# Minibinder mutations against UPF0301 protein Nmul_A2478

The target is UPF0301 protein Nmul_A2478, from Pseudomonadota.

Target sequence: MQSVDLTHHFLIAMPAMTDPFFAKTLTYICEHSDQGALGLVVNRPIDLTLKDLLDQLDISSDDQLTRRFPIMFGGPIQLDRGFVLHQPVGEWQSTMAVNDDVGLTTSLDILRAIANGESPRQLLVALGYSGWAPGQIEHELSRNAWLTVPASPAIIFELPAEERLTAAMRLLGVDFSSLSDEVGHA

Starting binder: MSRRRRLRMKTYRFEKDGKTFYLQALVDDDGQLVDLGLGPKDLENAEVLYENDNVVFYLLNGQIVIRRK

This is the structural model for those sequences.
């Protein structure tokens, strides 16, 4: 039996997910291994803009992008720390390369670059992240707490937060429709 | 600085009140917790969940805060 690697997948919360931090969430998995998983909730804005965050860090910005750029609640761990999901992976000081295309950066250089109008092509900014113990995500999947689908970066970076969950569910439905007429076979 | 750090997930296992807990953190190639980059927080009233020579995990107002020692 071959275990599924959920890195670069979405987790779509199902009704069985009753944890208040994760109910009705779309989560992007940044790493999944036999040691557990780490991810960001990508569809829960908090009442804080990127401009507000930069001001708290004493980083000046003239860029109009930051004034209304929303910050996501990424999860309950390290809510006092910013995490920037971005394309391309780039050459930032402290980055997890999720894959060849997407990076997760925790160093201030990316925030300073954004403030200076030198932002990466695509970005999402979150406070905090989510974690799963070894075996935990697999157990939750066996209990139907989540649906999974390979992530689409466009959903993360190009849609408003309130549309992301529905768009991710459509990926799963679109995948079944693209596989054509399953009514006659199952 | 001149050197970039590649980050990966590390899972910390610890005991609290007779129960086993697991917490995931981002670490560099040497296994060290990366500097969080945000300013100091007032942690005098935070509960310590776990501490070793390198890190402290706090619980504050229902949230987990991680600090490098």
């Amino acid at each position: 039996m071959q275990s599924v690697d959920l890195t670069h997948h979405f987790l779509i919360a199902m009704p069985a997910m009753t944890d208040p931090f994760f109910a009705k969430t779309l989560t992007y998995i940044c790493e999944h291994s036999d040691q557990g998983a780490l991810g960001l909730v990508v569809n829960r804005p908090i009442d804080l803009t990127l401009k507000d965050l930069l001001d708290q860090l004493d980083i000046s910005s003239d860029d109009q992008l930051t004034r209304r750029f929303p910050i996501m609640f990424g999860g309950p761990i390290q809510l006092d720390r910013g995490f920037v999901l971005h394309q391309p992976v780039g050459e930032w000081q402290s980055t997890m390369a999720v894959n060849d295309d997407v990076g997760l950066t925790t160093s201030l250089d990316i925030l300073r670059a954004i403030a200076n109008g030198e932002s990466p092509r695509q970005l999402l900014v979150a406070l905090g992240y989510s974690g799963w113990a070894p075996g935990q995500i697999e157990h939750e999947l066996s209990r139907n707490a989540w649906l999974t689908v390979p992530a689409s970066p466009a959903i993360i970076f190009e849609l408003p937060a309130e549309e992301r969950l529905t768009a991710a569910m459509r990926l799963l439905g679109v995948d079944f429709s693209s596989l054509s007429d399953e009514v006659g076979h199952a | 600085m001149s050197r970039r750090r590649r980050l990966r997930m590390k899972t910390y296992r610890f005991e609290k009140d007779g129960k086993t807990f697991y917490l995931q953190a981002l670490v560099d190639d040497d296994g060290q917790l990366v500097d969080l980059g945000l300013g100091p927080k007032d942690l005098e009233n935070a509960e310590v969940l776990y501490e070793n020579d390198n890190v402290v995990f706090y619980l504050l107002n229902g949230q987990i805060v991680i600090r490098r020692k």

All structures are computed, and every outcome is a prediction from the modeled interface rather than a measurement.

## Backbone contacts and the interface edge

The variant with L7N and I66H scores below the starting design, which remains the reference. Originally, binder Leu7 packs against target Ser94, Thr95 and Met96, and Ile66 against target Gln78. Making both more polar may weaken this packing, but the variant has no reliable pose to inspect.

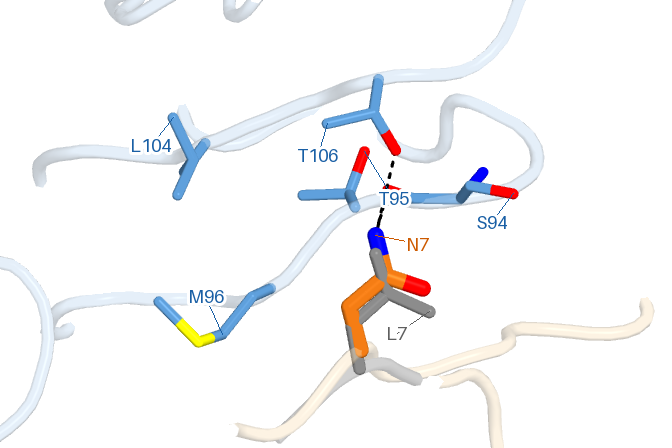
L7N beside target Ser94, Thr95 and Met96, with the old side chain gray, the new one orange and target residues blue. Each close-up shows one of several predicted models, with close polar atoms joined by dashes; a bond that most other predictions lack is treated as absent in the text.

R8Y with I64L also scores below the reference, and its placement is uncertain. Binder Arg8 only grazes the target, whereas Ile64 forms backbone hydrogen bonds with target Pro76 and Gln78. Leucine may support that strand geometry less well than β-branched isoleucine, though either mutation could be responsible.

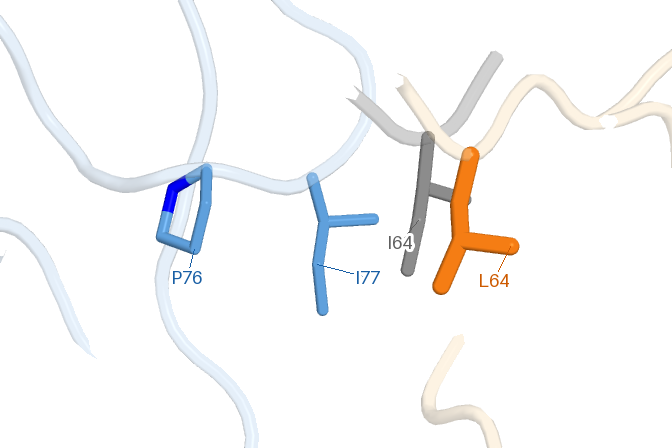
I64L near target Pro76 and Ile77.

T11N plus K41D scores about level with the reference, and neither is kept. Binder Asn11 touches target Gln35 and Pro134 but lacks threonine's hydrogen bond to the Gln35 backbone. Asp41 brings a like charge near target Asp80, with no evident overall cost.

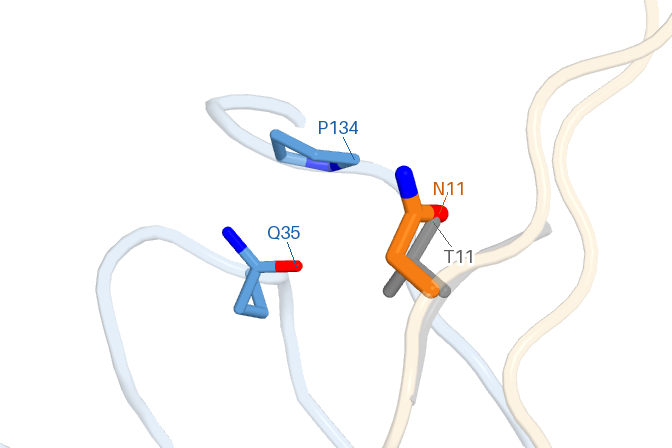
T11N near target Gln35 and Pro134.

## Around target Asp80 and Arg81

Combining L38I and Q63F scores above the reference and replaces it. Binder Ile38 retains contact with target Leu57 and trades packing on Asp80 and Arg81 for a backbone hydrogen bond with Asp80. Where Gln63 touches only target Leu79, Phe63 also reaches Phe21 and Pro76. The ring plausibly suits this nonpolar patch, although the two effects are not separated.

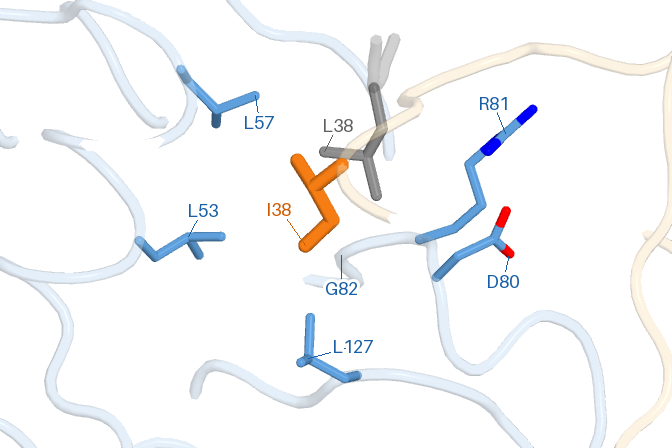
L38I among target Leu53, Leu57, Asp80 and Arg81.

The variant carrying Q24M and L36A scores below the reference. Binder Met24 loses glutamine's hydrogen bond to the target Trp132 backbone, while adding contact with Ala133. Ala36 makes a backbone hydrogen bond to target Arg81 but gives up leucine's packing on Gly82, Thr106 and Leu108. Either loss could matter.

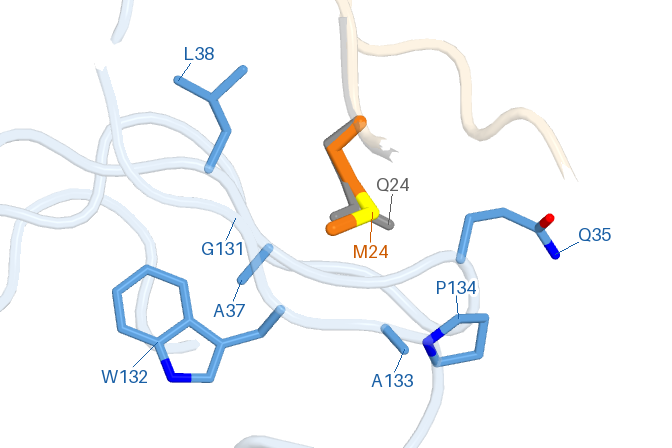
Q24M near target Gly131, Trp132 and Ala133.

With R4K and G39L, the design scores above the reference, and both mutations carry forward. Binder Lys4 preserves the salt bridge to target Glu91 but sheds arginine's other contacts there. Gly39 scarcely meets the target, whereas Leu39 packs against its Leu53, Gln56, Asp80 and Leu127 and bonds to the Asp80 backbone. Covering this largely hydrophobic site is a likely, though unisolated, contribution.

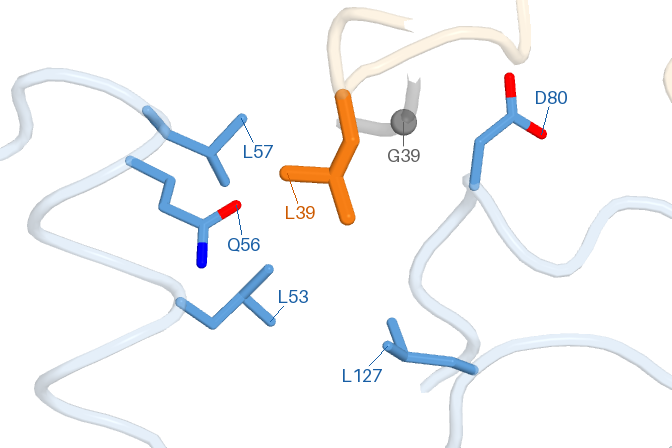
G39L among target Leu53, Gln56, Leu57, Asp80 and Leu127.

L36D alone scores above the reference and is adopted. In this background, binder Leu36 offers only a backbone hydrogen bond to target Arg81. Asp36 keeps it, adds a salt bridge to that arginine and touches target Leu108. Charge pairing appears to outweigh the packing that nearby Ile38 loses.

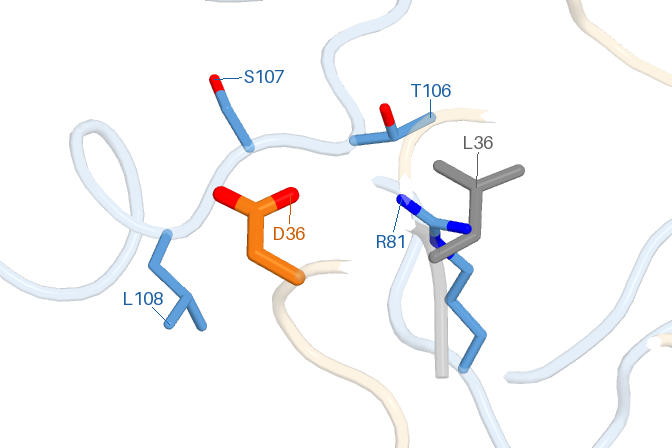
L36D near target Arg81 and Leu108, with the old binder superimposed on the new pose.

## The binder's N-terminal loop and first strands

R3K together with Q24P scores much like the reference, which stands. Binder residue 3 only brushes target Gln93 in either form. Pro24 retains the backbone hydrogen bond to target Tyr129 and the packing on Gly131 and Trp132, suggesting that glutamine's side-chain hydrogen bond is dispensable.

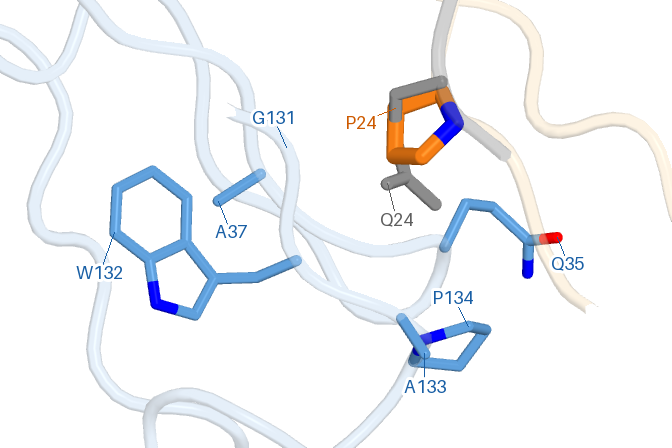
Q24P near target Gly131 and Trp132.

M9Q paired with Y22F scores far below the reference, and no dependable pose emerges. In the reference, binder Met9 lies against target Glu31, Gly36, Ala37 and Leu38, and Tyr22 against Ala133 and Pro134. A polar amide may suit methionine's mostly nonpolar site poorly, but this pair cannot assign the cause.

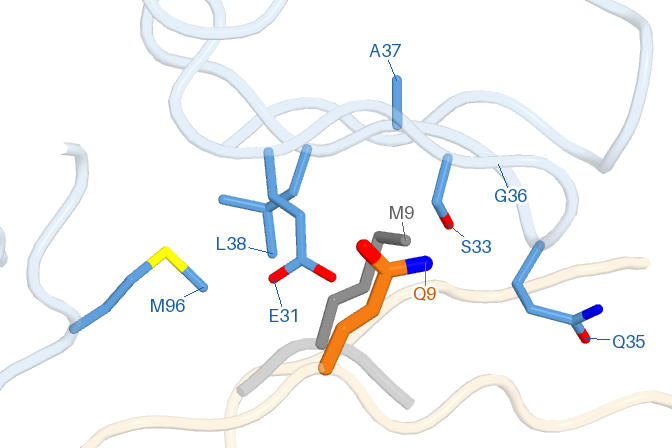
M9Q near target Glu31, Gly36, Ala37 and Leu38, with the variant superimposed on the earlier design's pose.

K4H leaves the score essentially unchanged and is not retained. Like lysine, binder His4 rests against target Glu91. Its added hydrogen bond to the target Trp92 backbone brings no clear benefit.

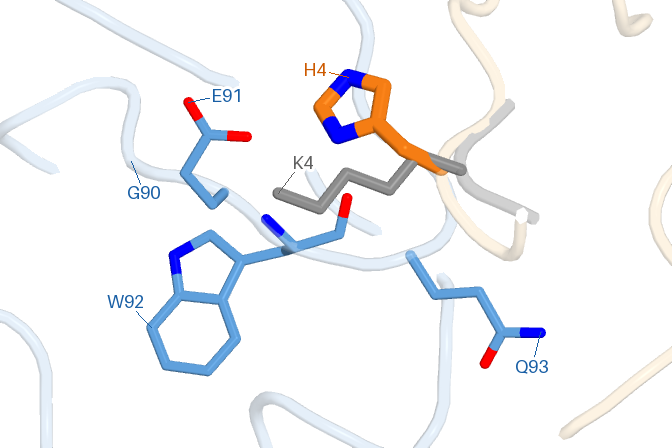
K4H beside target Glu91 and Trp92.

On its own, Y22F scores on a par with the reference, so tyrosine stays. Binder Phe22 makes the same contacts with target Ala133 and Pro134, and the hydroxyl seems unnecessary. This points to M9Q as the main cause of the earlier large drop.

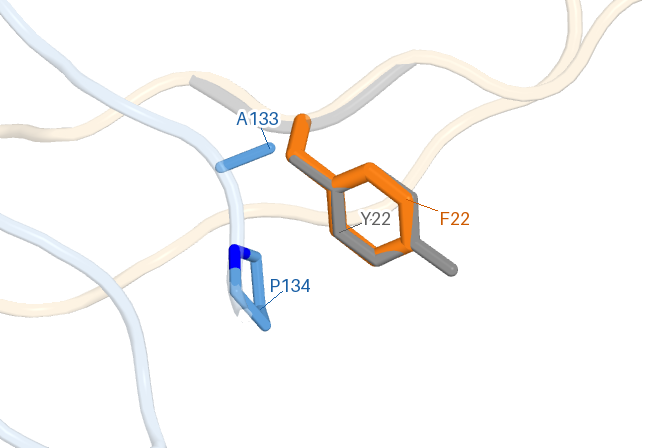
Y22F beside target Ala133 and Pro134.

The R5M and Q24M variant roughly ties the reference and is set aside. Binder residue 5 holds target Gln93 and Thr95 through backbone hydrogen bonds, which methionine preserves. Met24 again exchanges the target Trp132 hydrogen bond for Ala133 contact. Its tolerance here suggests that L36A drove the earlier decline, perhaps because alanine offers neither leucine's bulk nor aspartate's charge.

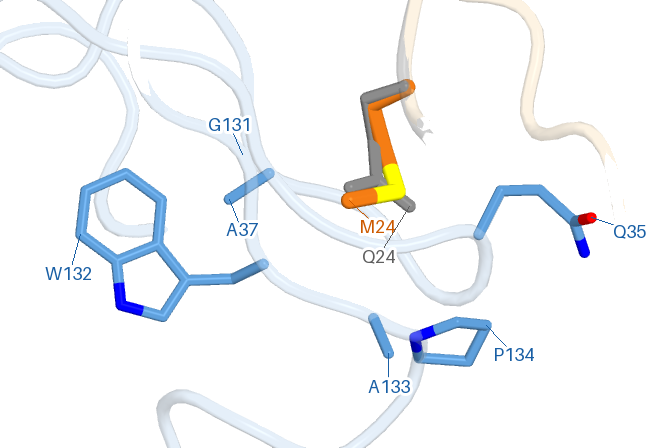
Q24M near target Trp132, Ala133 and Pro134.

## Around target Thr106 and Met96

V34P with G37N scores above the reference and takes its place. Binder Pro34 keeps valine's backbone hydrogen bond to target Arg81, while its packing shifts from Arg81 and Ser94 to Thr106. Gly37 makes only glancing contact, but Asn37 hydrogen-bonds to the backbones of target Gly82 and Thr106 and packs against Leu108. Neighboring binder Asp36 gains a bond to the Leu108 backbone. The amide may satisfy exposed backbone groups while proline stiffens the loop, but neither is tested alone.

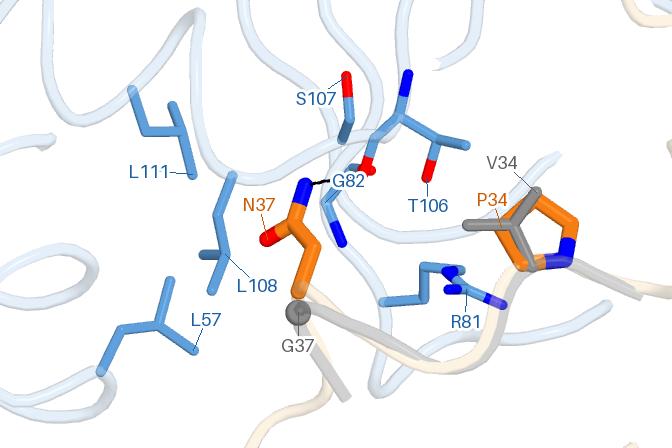
G37N and V34P near target Arg81, Gly82, Thr106 and Leu108.

For R5Q, the score barely moves, and the reference is unchanged. Binder Gln5 makes the same backbone hydrogen bonds with target Gln93 and Thr95 as arginine and methionine, consistent with a minor role for the side chain.

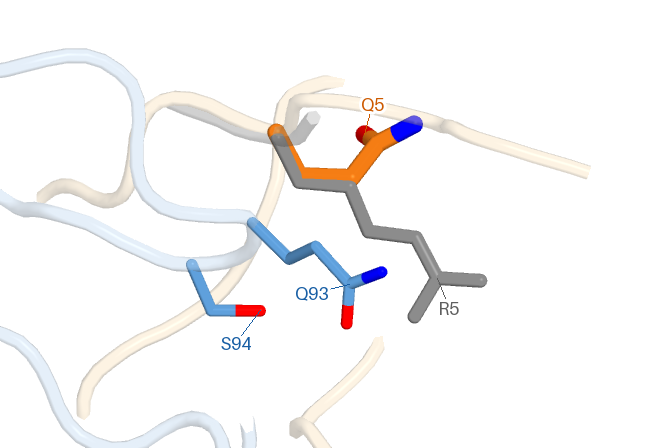
R5Q beside target Gln93 and Ser94.

M9Y scores far below the reference and is dropped. Binder Tyr9 touches only target Leu38, losing methionine's backbone hydrogen bond to Glu31 and its packing there and along Gln35 to Ala37. Binder Arg5 also loses its backbone bonds. The rigid ring probably fits poorly enough to displace the N-terminal segment.

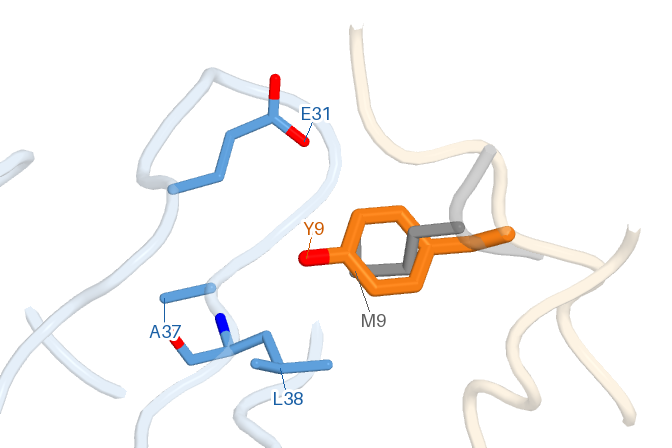
M9Y near target Glu31, Ala37 and Leu38, with the old binder superimposed on the new pose.

## The overall interface

The best design combines R4K, V34P, L36D, G37N, L38I, G39L and Q63F. It scores far above the start, with a confidently predicted interface.

Final binder: MSRKRRLRMKTYRFEKDGKTFYLQALVDDDGQLPDDNILPKDLENAEVLYENDNVVFYLLNGFIVIRRK

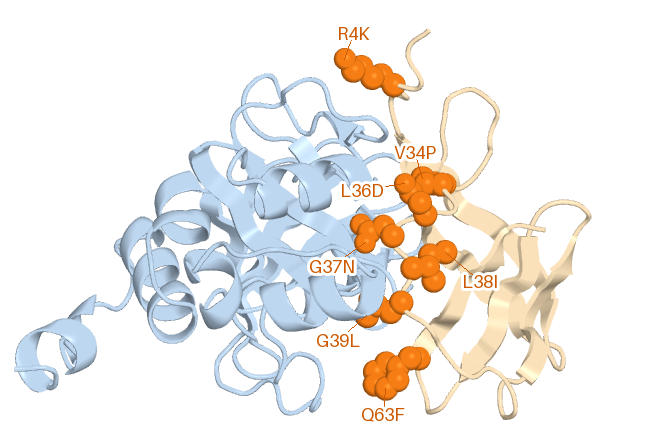
The final complex, with the target pale blue, the binder pale orange and side chains that differ from the start as orange spheres.

The predictions favor a flexible, nonpolar methionine at binder position 9, against target Ala37 and Leu38, and an acidic residue at 36, beside target Arg81. From paired mutations, they also favor leucine at 39 by target Leu53 and Leu127, phenylalanine at 63 by target Phe21, and asparagine at 37 bonding to target backbone, alongside Pro34 and Ile38.

Binder positions 4, 5, 22 and 24 tolerate the substitutions tried in at least one variant each. Leu7, Ile64 and Ile66 are worth preserving, although the evidence again comes from pairs, and the untested Leu26 packs on target Leu38, Phe83 and Met96. The modeled results argue most strongly against glutamine or tyrosine at binder position 9, and more tentatively against alanine at 36.